Designing a minibinder for ubiquitin-conjugating enzyme E2 1

How can a small helical protein cover exposed hydrophobic side chains when charged ones lie right beside them? This site on ubiquitin-conjugating enzyme E2 1 spreads across strands, loops and a helical stretch, mixing aromatic and aliphatic groups with acidic ones. Burying nonpolar surface is generally favorable, but taking water away from a charge is costly unless a partner replaces it.

Target sequence: MTTPSRRRLMRDFKKLQEDPPAGVSGAPTEDNILTWEAIIFGPQETPFEDGTFKLSLEFTEEYPNKPPTVKFISKMFHPNVYADGSICLDILQNRWSPTYDVAAILTSIQSLLDEPNPNSPANSLAAQLYQENRREYEKRVQQIVEQSWLNFGENEGDAVLKDDVEIEEIAAPGANDADDDRMDEGASGSNA

Starting binder, 63 residues: FEEELREFYRKMREVEPKNFQRVLRELEELKKRMKRAGLELPEELRELVEERRIDFLRWIFSQ

Structure prediction before any mutation:
């Protein structure tokens, strides 16, 4: 049985196909018009440039009267994005309007990448670096930009969740070894 | 940079959507080297990249 929400989502999908906004797109999943996948390219002339970020959108039958739940699936480092990928953005919460469609949602999130909102910190380290050490912020963002490319099977013969696991394993074993302690003891150049 | 730019023009004109991300990653390395030299990608190449990006998104979501 087709519902008003499902008909509206089909119209939103058709609009994305016929008049795609720059650098964003999305589609419902094969089995459920209420569950979507989307891609946002990072805006040009930002640290996110050329990043290819995958998102999920989960709608209810109250759409468009209520917003979807939107999360980054790609690893993200941004002041307004929580560790689980949830997004702190007013149009997805208190400032939602039924006139917003999926194209508007995706372009708003893309704009958020360029213009973090200091009043809605969801990632305190990202927010701190954005304000106090922009060079380190951009370095961290570049790392997740490069990780975003791996989600699309670009590496020949390399299935790609491995990078996240290797990073965690390297940090845990290396940080716990006594090598740092012994180098500090044996080296006069702990400052150099 | 002229030889590398000419090569990327050809690559981007001919790239199939499934290969777009790989070619974009390769171009990113050239962009970094040009930026250190105070240069930006030519506007024509940037526009071509945007056209291929649209093709990539259509391919991803039309499967």
């Amino acid at each position: 049985m087709t519902t008003p929400s499902r008909r509206r989502l089909m119209r939103d999908f058709k609009k994305l196909q016929e008049d795609p906004p720059a650098g964003v797109s999305g589609a419902p999943t094969e089995d459920n018009i209420l569950t979507w996948e989307a891609i946002i390219f990072g805006p040009q002339e930002t640290p996110f440039e050329d990043g290819t970020f995958k998102l999920s959108l989960e709608f209810t039958e109250e759409y468009p009267n209520k917003p979807p739940t939107v999360k980054f699936i790609s690893k993200m480092f941004h002041p307004n994005v929580y560790a689980d990928g949830s997004i702190c953005l007013d149009i997805l919460q208190n400032r939602w309007s039924p006139t917003y469609d999926v194209a508007a949602i995706l372009t708003s999130i893309q704009s958020l990448l360029d213009e973090p909102n200091p009043n809605s910190p969801a990632n305190s380290l990202a927010a701190q670096l954005y304000q106090e050490n922009r060079r380190e912020y951009e370095k961290r963002v570049q790392q997740i930009v490069e990780q975003s490319w791996l989600n699309f099977g670009e590496n020949e013969g390399d299935a790609v969740l491995k990078d996240d696991v290797e990073i965690e394993e390297i940090a845990a074993p290396g940080a716990n070894d006594a090598d740092d302690d012994r180098m500090d003891e044996g080296a006069s150049g702990s400052n150099a | 940079f002229e030889e590398e730019l000419r090569e990327f023009y050809r690559k981007m004109r001919e790239v199939e959507p499934k290969n777009f991300q790989r070619v974009l990653r390769e171009l990113e390395e050239l962009k970094k080297r040009m930026k250190r030299a105070g240069l930006e990608l030519p506007e024509e190449l940037r526009e071509l990249v945007e056209e291929r990006r649209i093709d990539f998104l259509r391919w991803i979501f039309s499967q």

The binder faces the target with its second and third helices. Each design is made from, and compared with, the best one so far, called the template. All structures and binding effects described here are computed, and none has been measured.

1. What does I54M do on the binder's third helix? Result: Computed binding stays about the same. The isoleucine has no lasting contact with the target, while methionine reaches target P20. That extra touch at the edge of the site seems to be worth little, and the starting binder remains the template.

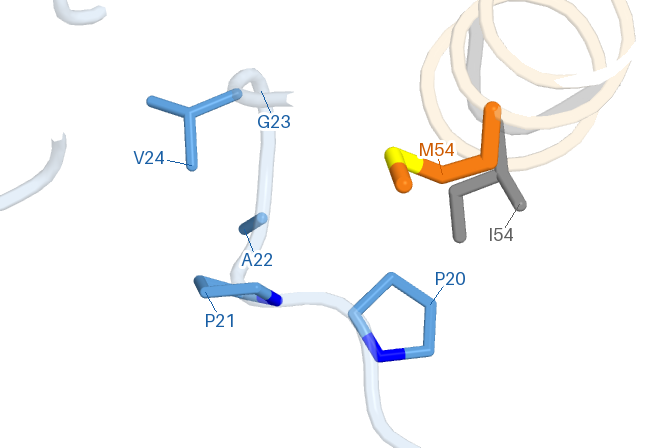
I54M near target P20, A22 and G23, with the old side chain in gray, the new one in orange and target residues in blue. Each close-up shows one of several predicted models, with close polar atoms joined by dashes; the description keeps to bonds found in a majority of the models.

2. How does the second helix respond to E28L? Result: The modelled interaction gets far stronger. The glutamate lies against target W149 but holds its negative charge close to target D50. Leucine rests against both, probably relieving repulsion while still covering the tryptophan. The binder shifts, giving up the contacts of its L24 with target D50 and its F56 with target F41. E28L is carried forward.

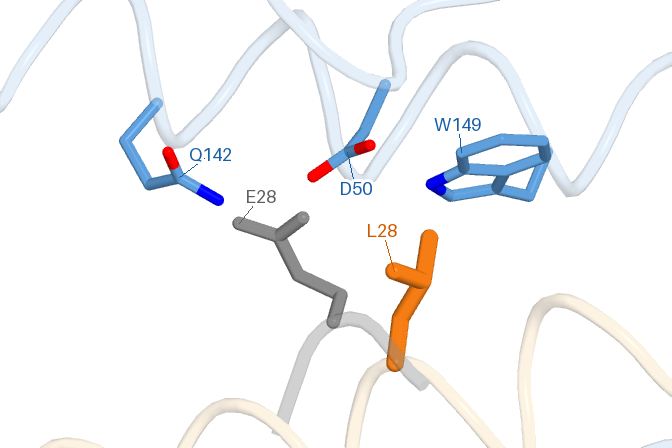
E28L with target D50, Q142 and W149.

3. What happens when I60Y puts an aromatic ring on the third helix? Result: The change is predicted to improve binding. Isoleucine touches target I39 and F152. Tyrosine keeps both, and also lies against target E37 and hydrogen-bonds to it. A ring tipped with a hydroxyl seems well suited to this border between nonpolar and acidic surface. Although the binder moves and its E29 approaches the like charge of target E146, this design becomes the template.

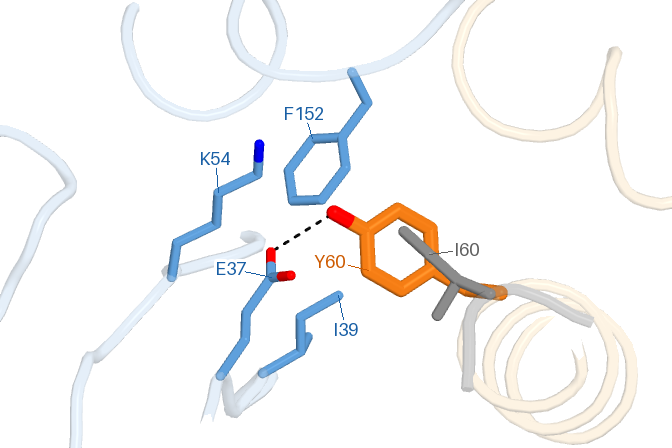
I60Y among target E37, I39, K54 and F152.

4. How does tyrosine fare on the second helix, as L28Y? Result: Computed binding goes down. Leucine contacts target D50 and W149. Tyrosine keeps W149 but trades D50 for packing and hydrogen bonds with target Q142 and E146, while binder L24 meets W149 in a shifted pose. These contacts look reasonable and do not explain the decline. The template keeps L28.

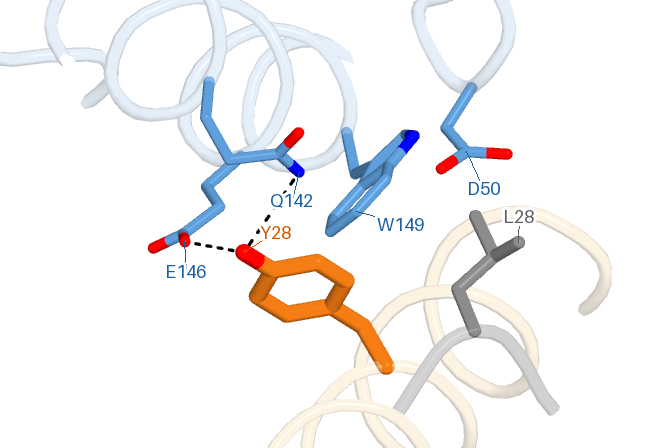
L28Y beside target D50, Q142, E146 and W149.

5. What follows from K31N, also on the second helix? Result: This design is predicted to bind far worse. Lysine forms salt bridges with target E49 and D50, whereas asparagine finds no stable partner, and the binder changes position. The short, neutral amide presumably lacks both the reach and the charge to engage this acidic pair. K31 stays.

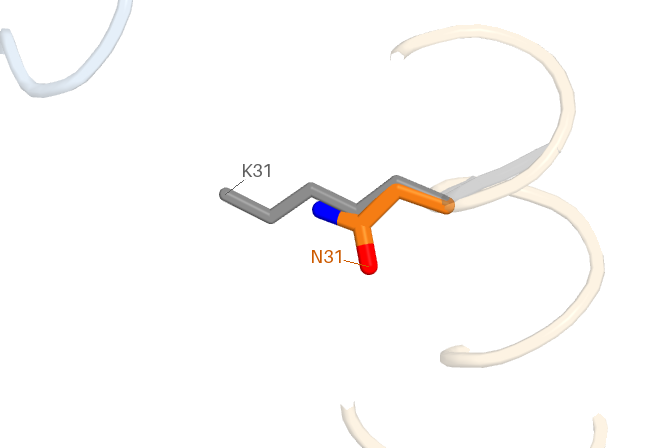
K31N, with the old binder laid onto the new pose.

6. Does side-chain length matter in E50D, on the binder's third helix? Result: The modelled interaction is essentially unchanged. Glutamate and aspartate each hydrogen-bond to Q44 in a target loop, and a shift in pose may help the shorter one reach. The template retains its glutamate.

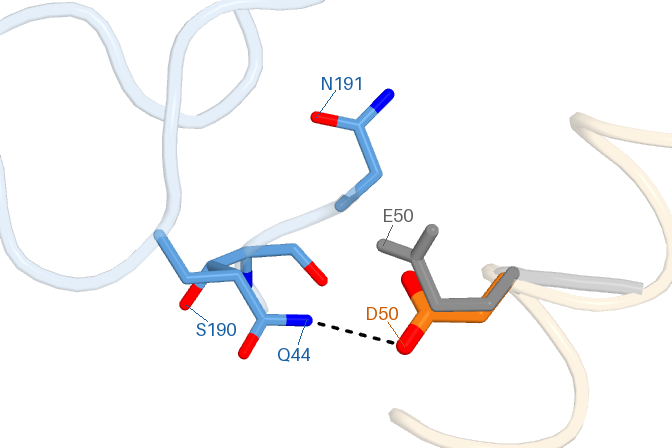
Binder change E50D with target Q44, S190 and N191.

7. What do R53W+F61L do together on the third helix? Result: The pair is predicted to impair binding severely. In the template, R53 rests on target F41 and forms a salt bridge with target D50, while F61 covers target S25, G26, A27, E37, A38 and I39. The changed binder cannot be placed reliably, so its contacts are unknown. Losing the charge or the phenyl ring could each matter, but this design cannot separate them. Neither change is kept.

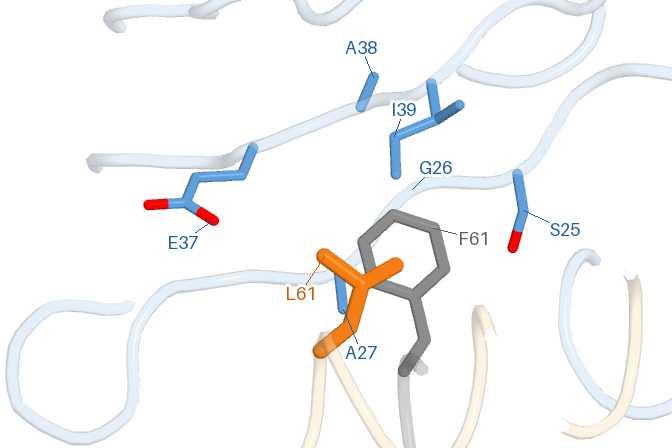
F61L with target S25, G26, A27, E37, A38 and I39.

8. What if F61E places an acid on the third helix? Result: Computed binding falls sharply. Of the strand surface that phenylalanine covers, glutamate retains only target S25. The binder shifts, and its Y60 stops packing against target E37. The small glycine and alanine residues here probably offer a shallow bed for a flat ring, and a poor place for a carboxylate, especially with E37 nearby. The template keeps F61.

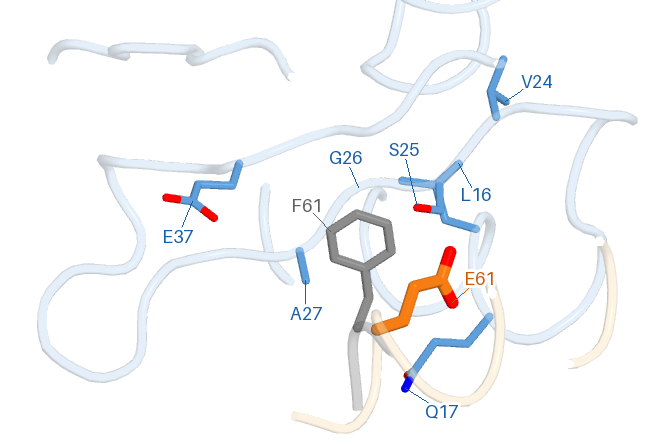
F61E near target V24, S25, G26, A27 and E37.

9. How do R25K+F61I fare, one on each contacting helix? Result: The modelled interaction gets much weaker. Lysine lies against target W149 as arginine does. Isoleucine touches target F13, G26 and A27 but lets go of S25, E37, A38 and I39. In the new pose, binder Y60 loses its packing on target E37, and binder E29 leaves target E146. The contacts suggest that a branched aliphatic group cannot stand in for the ring, though R25K may contribute. Both changes are dropped.

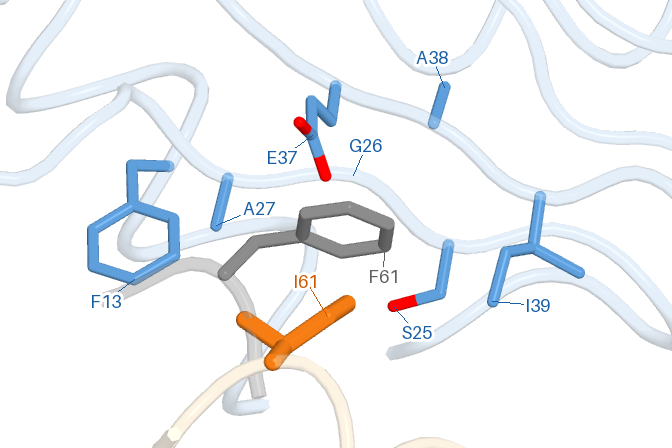
F61I with target F13, S25, G26, A27, E37, A38 and I39.

10. What is the effect of F56L on the third helix? Result: It is predicted to impair binding greatly. Phenylalanine meets target F152, while leucine makes no persistent contact. The binder moves, and its Y60 again loses packing against target E37. The meeting of the two phenyl rings may help seat this end of the helix, so that a seemingly modest contact matters a good deal. F56 stays.

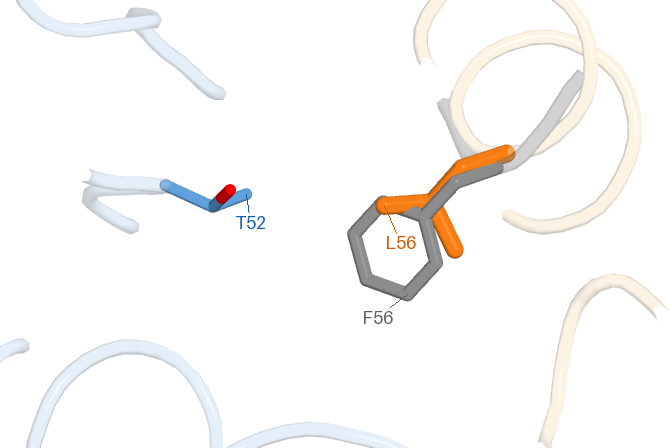
F56L near target T52, with the old binder superimposed on the new pose.

11. What comes of combining L28Y+R53K across the second and third helices? Result: Computed binding goes up. Tyrosine lies against target Q142, E146 and W149, where leucine touches D50 and W149. Lysine preserves arginine's contact with target F41 and its salt bridge to target D50, and also packs against that aspartate. The binder resettles, bringing its F20 onto target F41 and its L24 onto target D50 and W149. Since L28Y alone is predicted to bind worse on the same template, lysine may permit a pose that suits the tyrosine, but R53K is not tested alone. Both changes enter the template.

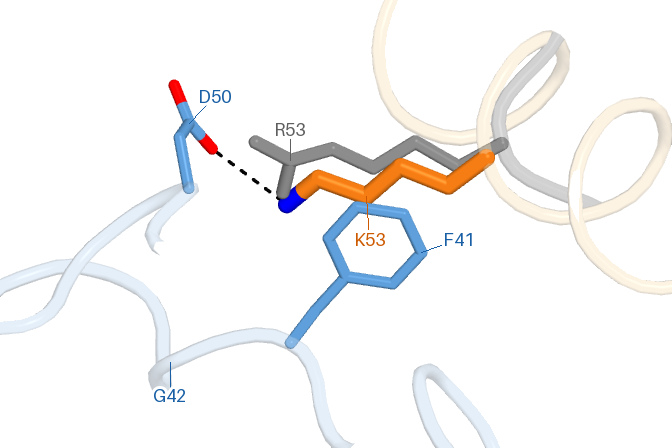
R53K with target F41, G42 and D50.

12. How does the target's strand surface receive a positive charge, through F61R? Result: The design is predicted to bind worse. Arginine only grazes target S25, leaving the rest of the phenylalanine's patch uncovered, and it forms no salt bridge with target E37. This surface appears to prefer a nonpolar ring to either charge. F61 is retained.

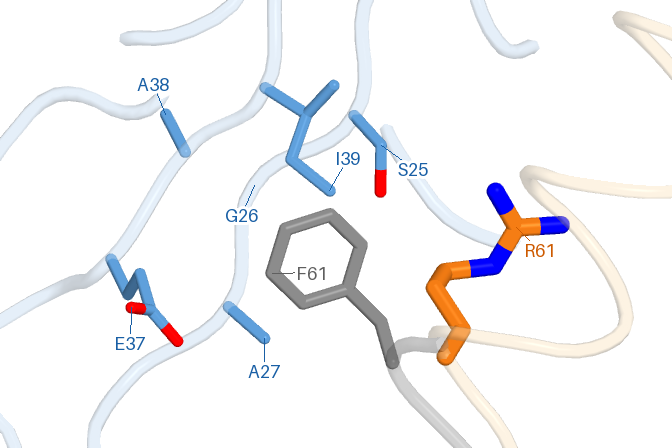
F61R beside target S25, G26, A27, E37, A38 and I39.

13. What does I54M do now that the template has changed? Result: The modelled interaction holds about level. Isoleucine still has no regular partner, while methionine touches target P20 and A22 as the pose adjusts. Restraining a flexible side chain may offset what these peripheral contacts offer. The template is unchanged.

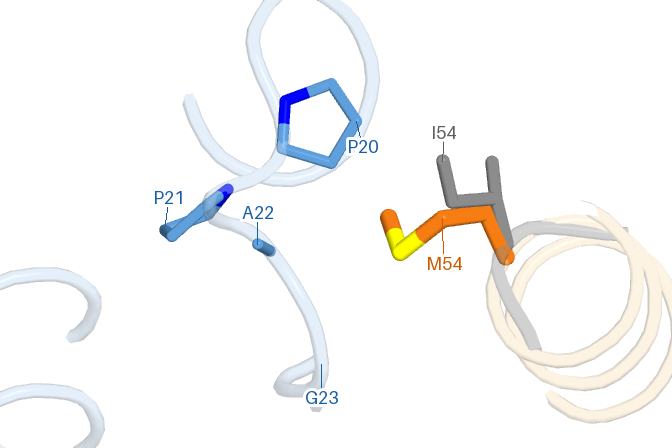
I54M near target P20, P21, A22 and G23, with the old binder laid onto the new pose.

14. What if the first helix changes too, in F8M+I54M? Result: The pair is predicted to leave binding much as it is. Neither phenylalanine nor methionine at binder position 8 stays in touch with the target. M54 again reaches target P20 and A22 in a shifted pose, so F8M appears to add little. Neither change is adopted.

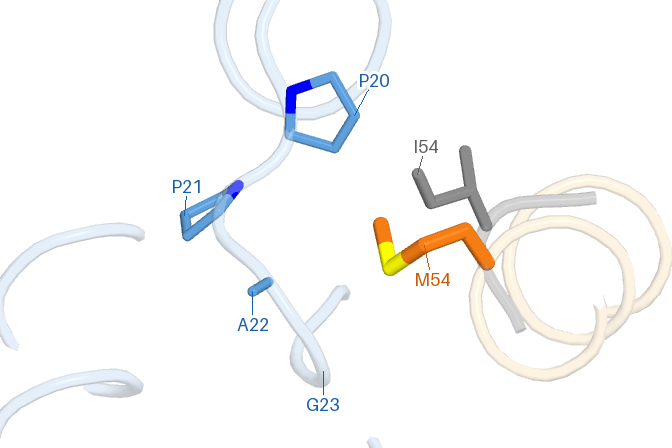
I54M with target P20, P21, A22 and G23.

15. What happens with L24K+Y60A, on the second and third helices? Result: The modelled interaction gets weaker. Lysine exchanges leucine's packing on target D50 and W149 for hydrogen bonds to target T52 and the D50 backbone. Alanine merely brushes target I39, giving up tyrosine's hold on E37 and F152. As the binder shifts, its Y28 meets target D50, while its E50 moves away from that acid and its K53 loses both packing and salt bridge there. The losses plausibly outweigh the gains, but neither change can be singled out. Both are set aside.

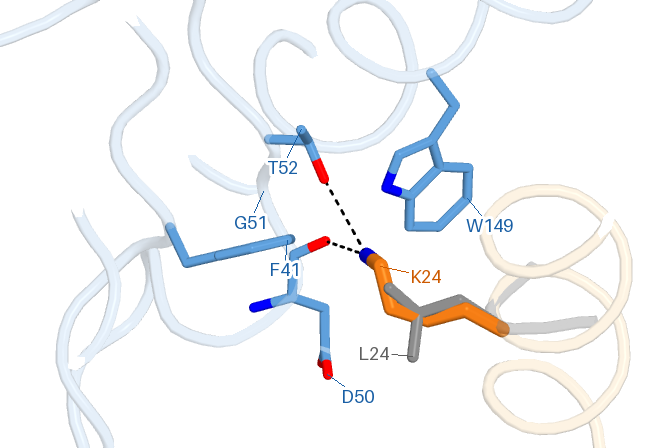
L24K with target F41, D50, G51, T52 and W149, the old binder overlaid on the new pose.

16. How does a nonpolar side chain do in K53I, on the third helix? Result: Computed binding drops steeply. Isoleucine keeps lysine's contact with target F41 but loses the packing and salt bridge with target D50. In the altered pose, binder Y28 trades target E146 for D50, and binder E50 moves away from that aspartate. Position 53 seems to need both a hydrocarbon stem for the ring and a positive tip for the acid. K53 stays.

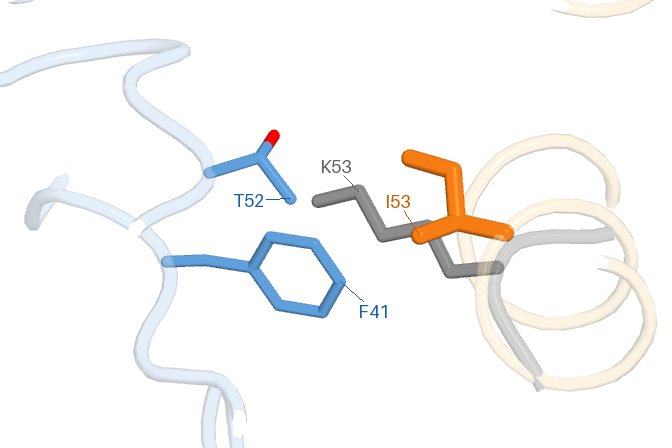
K53I near target F41 and T52, with the old binder superimposed on the new pose.

The best design overall is design 11, which differs from the start by E28Y+R53K+I60Y. It is predicted to bind far better than the starting binder, and its interface is modelled with confidence.

Final sequence: FEEELREFYRKMREVEPKNFQRVLRELYELKKRMKRAGLELPEELRELVEERKIDFLRWYFSQ

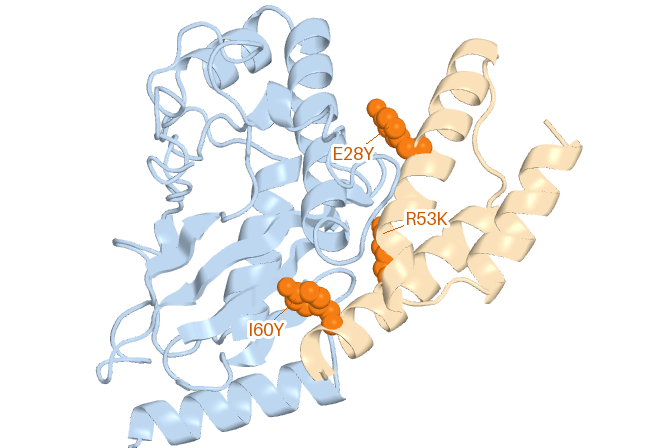
The whole final complex, with the target in pale blue, the binder in pale orange and the side chains that differ from the start as orange spheres.

What does this target want from a binder? The predictions favor aromatic side chains toward the end of the third helix: F56 against target F41 and F152, Y60 spanning target E37, I39 and F152, and F61 over the small residues of the strands. They also favor positive charges facing the target's acids, with binder K31 at E49 and D50 and binder K53 at D50. Position 28 does best with an uncharged side chain on target W149, either leucine or, when paired with K53, tyrosine. Binder F20, L24 and L57 add nonpolar packing in the model, although none is varied on its own.

The predictions argue against an acid at binder position 28, either charge at 61, a smaller aliphatic group at 56, and loss of the positive charge at 31 or 53. The changes tried at 8, 50 and 54 make little computed difference. The favored binder lays rings on the target's nonpolar patches and meets its acidic pair with long, positively charged side chains.